Researcher: How does a nanobody grip a surface where hydrophobic side chains lie among lysines and arginines, partly on helices and partly on loops? That is the problem at this site on a bacterial addiction module toxin of the HicA family.

The target sequence is: MKSVSGKEFAKILERHGWTLLRVQGSHHIYGKTGSDVRLSVPIHGNQALKKGLLRHLMKMAGISKSGR

The starting nanobody is: ELQLVESGGGLVQAGGSLTVSCAASGFTFSISAMGWSRQAPGKERELVAGIRSNGRTNYADTVKGRFTISRDNAKNTLYLQMNSLKPEDTAMYYCARLFLLDDDDTPYFLYWGQGTQVTVSG

Computed backbone of the complex, before any changes:
């Protein structure tokens, strides 16, 4: 199974209509027009996101499993 | 920029065959899980076939034995060979980048292309 880096996930978020709002340290904060939700994506070069964080971010971003 | 561009769709008679293709760019294709989904009018999107970076494949029961997914990592291209086509295979077919968070979990659709229409008459 292959992992997803913070940098790669940020590109995926942009494909889903999320926009970078600000950078706080290593965390890039994303928002989407019409939503109060903010997504904090840690970016450390090509380092993979931890699975629990990735699952949380995908859920908050509305990135669904197959069949949705 | 992340791109998945499907091609090869068309009209085919029942019992016929068709291959659809997907050109991928903007990510490392060779280490990515990929798949084909489809959506017929009035139906929910269905994952038809998946292929992992190691070549392991999975198929929906509705297409097993008739469809073959494959990948060419040198060309960043995903294929779906469809044989013994039936009218119920009529759908928009989408190339998708998949992610398997857990080995036995249902994959996530990270994103997909614009789709290519397959219409089976007869």
């Amino acid at each position: 199974m292959k992992s997803v880096s913070g940098k790669e996930f940020a590109k995926i978020l942009e494909r889903h209509g999320w926009t970078l709002l600000r950078v706080q340290g290593s965390h890039h904060i994303y928002g989407k027009t019409g939503s109060d939700v903010r997504l904090s994506v840690p970016i450390h070069g090509n380092q993979a996101l931890k699975k629990g964080l990735l699952r949380h971010l995908m859920k908050m971003a509305g990135i669904s499993k197959s069949g949705r | 920029e992340l791109q998945l561009v499907e091609s090869g769709g068309g009209l085919v008679q029942a019992g016929g065959s068709l291959t659809v293709s997907c050109a991928a760019s903007g990510f490392t294709f060779s280490i990515s899980a990929m798949g084909w989904s489809r959506q017929a009018p009035g139906k929910e999107r269905e994952l038809v076939a998946g292929i992992r970076s190691n070549g392991r494949t999975n198929y929906a029961d509705t297409v097993k034995g008739r469809f073959t997914i494959s990948r060419d990592n040198a060309k960043n291209t995903l294929y779906l060979q469809m044989n013994s086509l039936k009218p119920e295979d009529t759908a928009m077919y989408y190339c998708a980048r998949l992610f398997l968070l857990d080995d036995d979990d249902t994959p996530y659709f990270l994103y997909w292309g614009q789709g290519t229409q397959v219409t089976v008459s007869g």

Modeller: It has to cover the nonpolar surface while leaving the charges either paired or in water. Every structure and outcome here is a computed prediction, with nothing measured. Numbering is sequential along each chain, with no antibody scheme, and the parent sequence is the best design so far.

Researcher: What does D102E do in the binder's CDR3?

Modeller: It is predicted to impair binding, so the parent sequence stays. Asp102 has no steady target contact, and the glutamate design has no reliable pose. The side chain grows by one methylene and keeps its charge, and the contacts do not explain the cost.

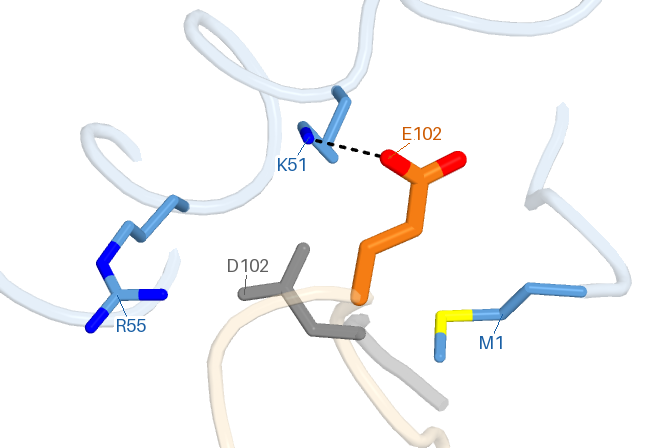
D102E, with the old side chain gray, the new one orange, and target Met1, Lys51 and Arg55 blue. These views use one predicted model apiece and draw its polar contacts as dashes; some don't hold up in repeat predictions, and the text doesn't count them.

Researcher: And L110A, further along CDR3?

Modeller: This is predicted to destabilize the complex greatly and is dropped. The backbone of Leu110 hydrogen-bonds to target His16, whereas the alanine design cannot be placed confidently. Alanine has the same backbone groups, so the leucine side chain may help position this segment.

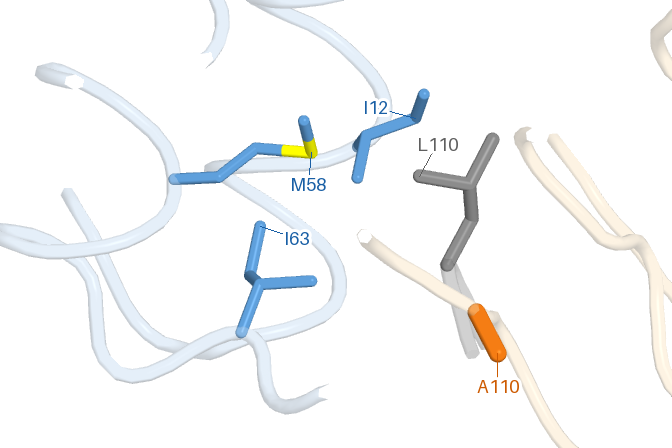
L110A laid onto the parent's pose, with target Ile12, Met58 and Ile63.

Researcher: What about I31G in CDR1?

Modeller: Predicted binding is essentially unchanged, and the parent sequence stands. Isoleucine and glycine both only graze target Lys2, suggesting that hydrophobic bulk contributes little here.

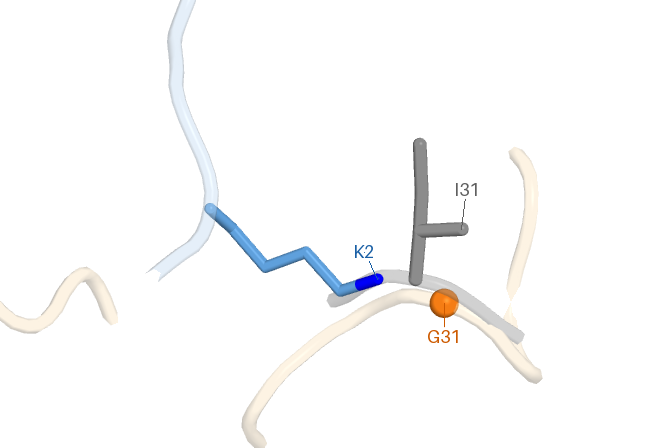
I31G with target Lys2.

Researcher: How does D103R in CDR3 fare?

Modeller: It is predicted to impair binding severely, so aspartate stays. Asp103 has no persistent partner on the target, and the arginine design's pose is uncertain. Reversing a negative charge near so basic a surface may create repulsion, though no direct contact shows this.

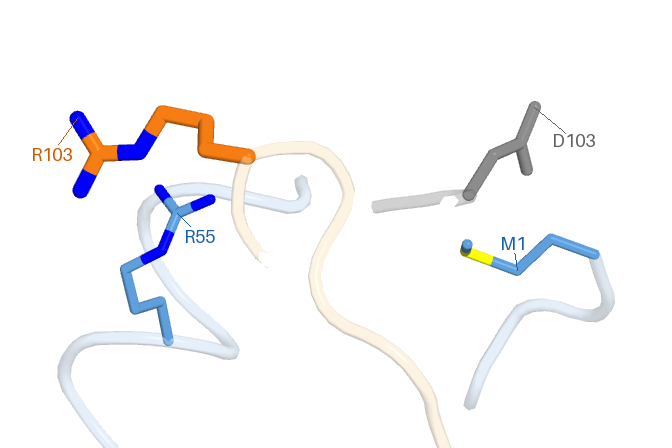
D103R laid onto the parent's pose, with target Met1 and Arg55.

Researcher: What happens with F109I, also in CDR3?

Modeller: The substitution is predicted to improve binding greatly, and this design becomes the parent sequence. Phe109 lies against target Lys65 and Ser66 and forms a backbone-to-backbone hydrogen bond with Ser64. Ile109 keeps only the Ser66 packing, so the contacts alone do not explain the gain. A smaller, beta-branched residue may suit the shape CDR3 adopts beside this target loop.

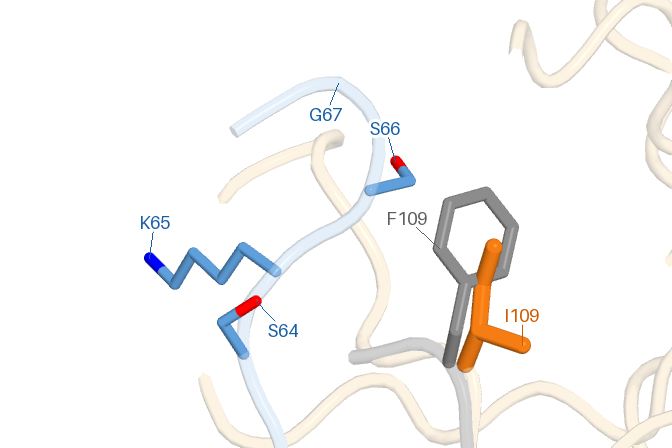
F109I with target Ser64, Lys65, Ser66 and Gly67.

Researcher: On that parent, what does L110E do?

Modeller: It is predicted to destabilize the complex sharply and is set aside. In this parent, Leu110 touches target Ile12 as well as bonding to His16 through its backbone. Glutamate yields no dependable pose, plausibly because a carboxylate is costly to bury against nonpolar surface.

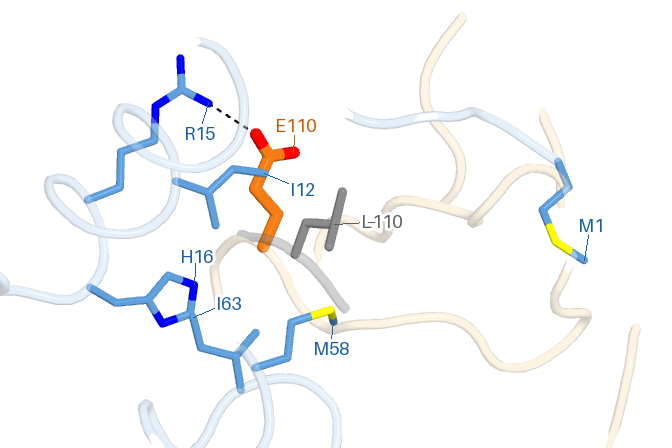
L110E with target residues including Ile12, His16, Met58 and Ile63.

Researcher: And I31D, back in CDR1?

Modeller: This one is predicted to stabilize the complex, making I31D/F109I the parent sequence. Residue 31 shares a backbone hydrogen bond with target Met1 both before and after. Elsewhere, binder Leu2 gains contact with target Ile12 and binder Ile109 gains the backbone bond to target Ser64, while binder Tyr108 leaves target Ile63. Since glycine made no difference in the earlier parent, the benefit may come from negative charge near a basic target.

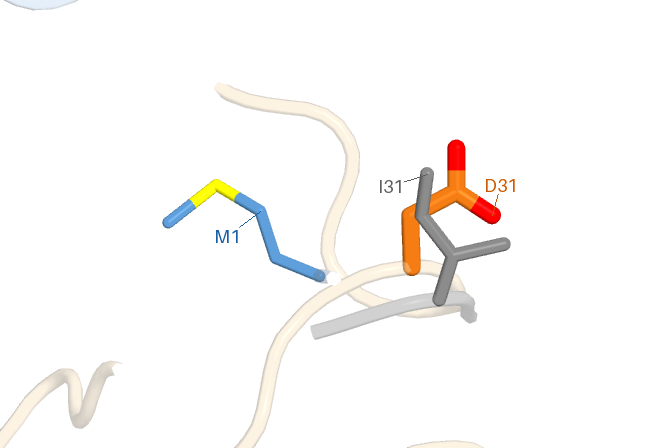
I31D with target Met1.

Researcher: What does F27D do in the same loop?

Modeller: It is predicted to impair binding heavily, so phenylalanine remains. Phe27 only brushes target Glu8, and aspartate finds no lasting contact. Binder Tyr108 regains target Ile63, but binder Leu2 loses target Lys11 and Ile12, and binder Arg97 loses target Met1. The ring may support the nanobody's own structure, holding those residues in place.

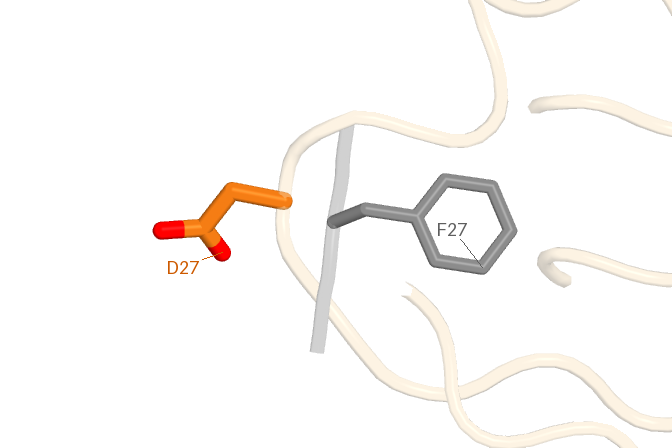
F27D with the old binder laid onto the new pose and no target residue close enough to draw.

Researcher: How about S32Y, also in CDR1?

Modeller: Tyrosine is predicted to destabilize the complex strongly and is not kept. It rests against target Met1, which serine hardly reaches, and binder Tyr108 and Trp112 gain contacts with target Ile63 and His16, respectively. However, binder Asp31 loses its backbone bond to Met1, and binder Leu2 leaves target Lys11 and Ile12. The larger ring may shift how the nanobody sits.

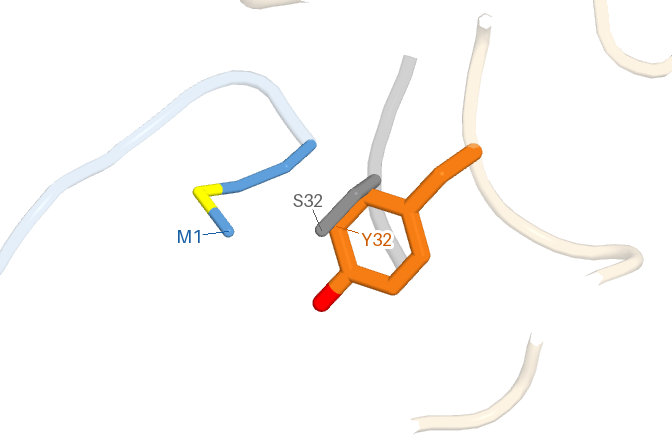
S32Y with target Met1.

Researcher: What follows from P107Y in CDR3?

Modeller: It is predicted to impair binding greatly, and proline stays. Tyrosine retains the backbone-to-backbone bond with target Ser66, but a second hydrogen bond to that serine disappears, as does the bond from binder Ile109 to target Ser64. Proline's rigid ring probably helps keep the two backbones aligned.

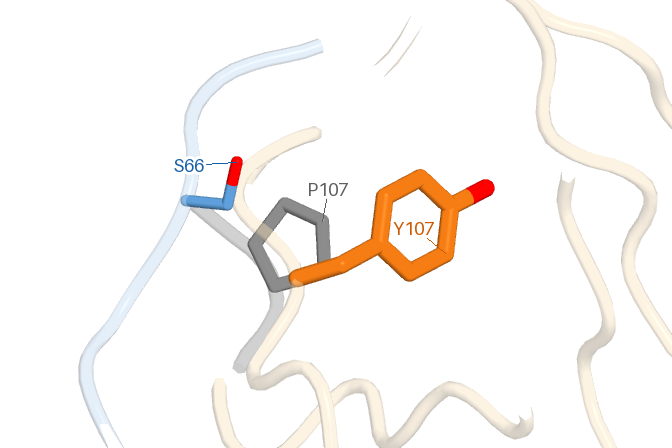
P107Y with target Ser66.

Researcher: And L110M?

Modeller: Methionine is predicted to destabilize the complex severely, leaving the parent sequence as it is. Leucine's backbone bonds to target His16, but this design has no trustworthy pose to compare. Together with alanine and glutamate, it suggests that leucine's branched shape matters beyond hydrophobicity alone.

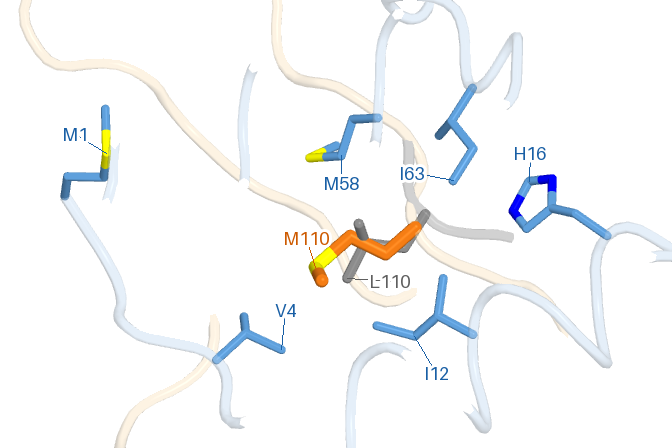
L110M with target residues including Val4, Ile12, His16 and Met58.

Researcher: What about R97H, at the base of CDR3?

Modeller: That substitution is predicted to impair binding sharply and is discarded. Arg97 lies against target Met1 and forms a salt bridge with Glu8, while the histidine design's placement is unresolved. Being shorter and mostly neutral, histidine is unlikely to replace that ion pair.

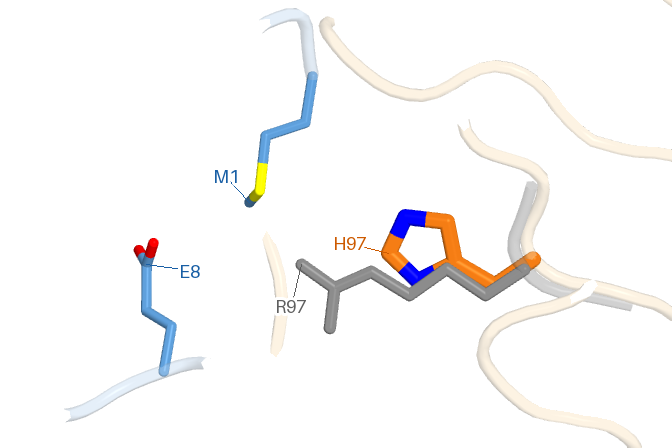
R97H with target Met1 and Glu8.

Researcher: How does Y108L in CDR3 compare with the parent?

Modeller: It is predicted to destabilize the complex greatly, so tyrosine is retained. Tyr108 spans target Met58 on a helix and Ser64 and Lys65 on a loop. The leucine design gives no clear pose, and its smaller side chain may be unable to cover both.

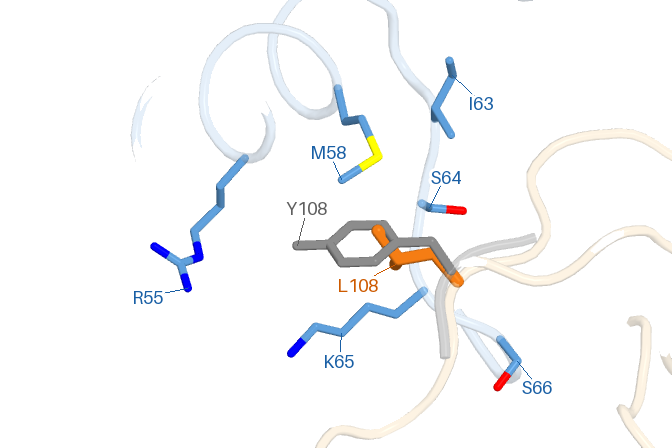
Y108L laid onto the parent's pose, with target residues including Met58, Ser64 and Lys65.

Researcher: And Y108D?

Modeller: Aspartate is also predicted to impair binding severely and is dropped. Again the pose is uncertain. A negative charge near target Lys65 apparently cannot replace the ring's packing, so both substitutions point to a need for a broad side chain.

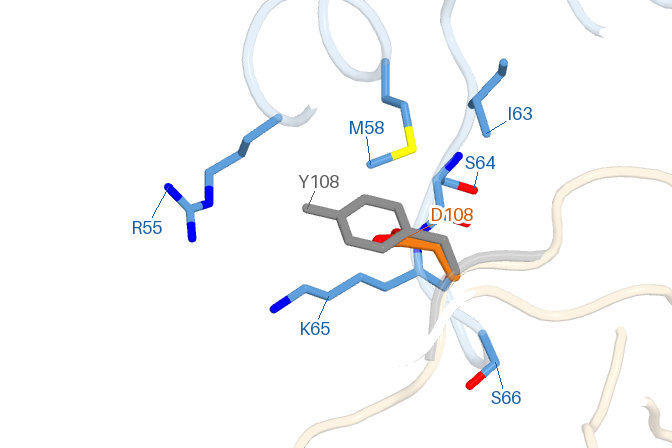
Y108D laid onto the parent's pose, with target residues including Arg55, Met58 and Lys65.

Researcher: What does T106N do in CDR3?

Modeller: It is predicted to improve binding and joins the parent sequence. Asparagine keeps threonine's packing against target Lys65 and adds a hydrogen bond to Ser66. Binder Pro107 now packs against that serine too, and binder Asp102 switches its salt bridge from target Lys51 to Lys65. The amide's longer reach may help settle CDR3 against this polar loop.

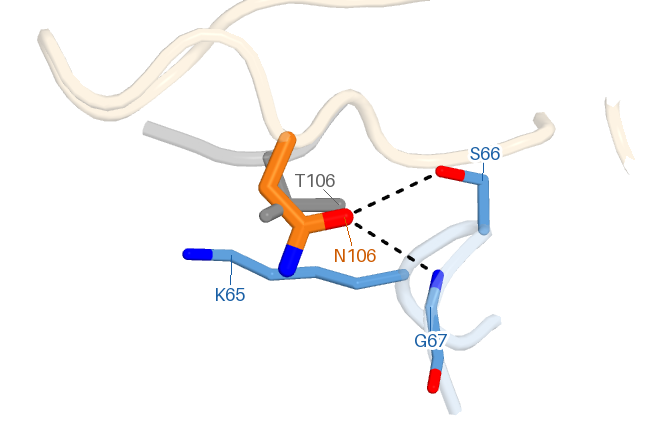
T106N with target Lys65, Ser66 and Gly67.

Researcher: And L101Y in the same loop?

Modeller: This is predicted to destabilize the complex strongly, so leucine stays. Both side chains lie against target Lys51 and Arg55. However, binder Phe99 trades target Lys2 and Val4 for Lys51 and Met58, and binder Asp31 exchanges its backbone bond to target Met1 for a salt bridge with Lys2. The added bulk seems to displace Phe99 from a more favorable seat.

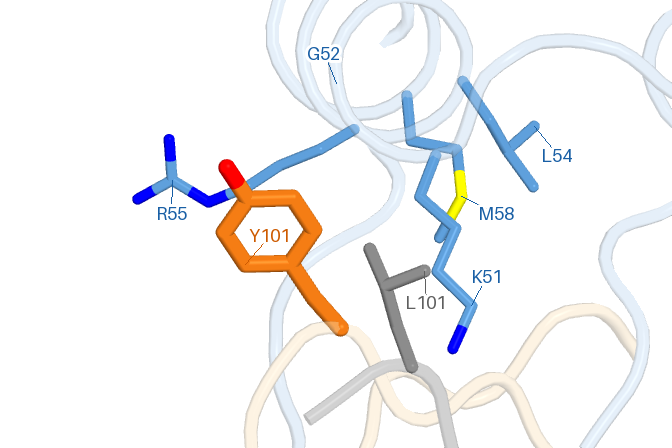
L101Y with target residues including Lys51, Leu54, Arg55 and Met58.

Researcher: Which design is best overall?

Modeller: I31D/T106N/F109I, which is predicted to improve binding greatly over the start and has a confidently modelled interface.

Its sequence is: ELQLVESGGGLVQAGGSLTVSCAASGFTFSDSAMGWSRQAPGKERELVAGIRSNGRTNYADTVKGRFTISRDNAKNTLYLQMNSLKPEDTAMYYCARLFLLDDDDNPYILYWGQGTQVTVSG

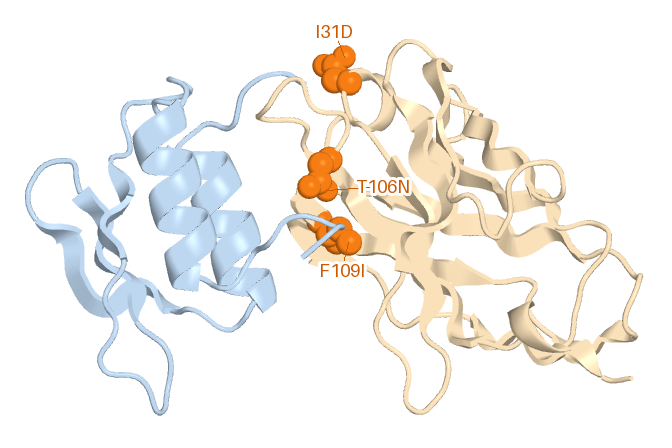
The whole final complex, with the target pale blue, the binder pale orange and the side chains that differ from the start as orange spheres.

Researcher: What does this target want from a binder?

Modeller: The predictions favor an interface carried mainly by CDR3. Binder Phe99 covers the target's first four residues and Leu54, binder Tyr108 reaches target Met58 and Ile63, and binder Leu2 and Tyr111 meet target Ile12 and Arg15. Along the target's Ser64 to Ser66 loop, they favor a binder with an amide at 106, proline at 107 and isoleucine at 109, the latter two pairing backbone to backbone. Leucine is preferred at binder positions 101 and 110.

Charge depends on location. Binder Arg97 pairs with target Glu8, while binder Asp102 pairs with target Arg55 and Lys65, and binder Asp104 with that same lysine. Aspartate is also favored at binder positions 31 and 103. The predictions argue against reversing the charge at 103, lengthening Asp102, shortening Arg97, removing the rings at 27 or 108, or putting tyrosine at 32, 101 or 107.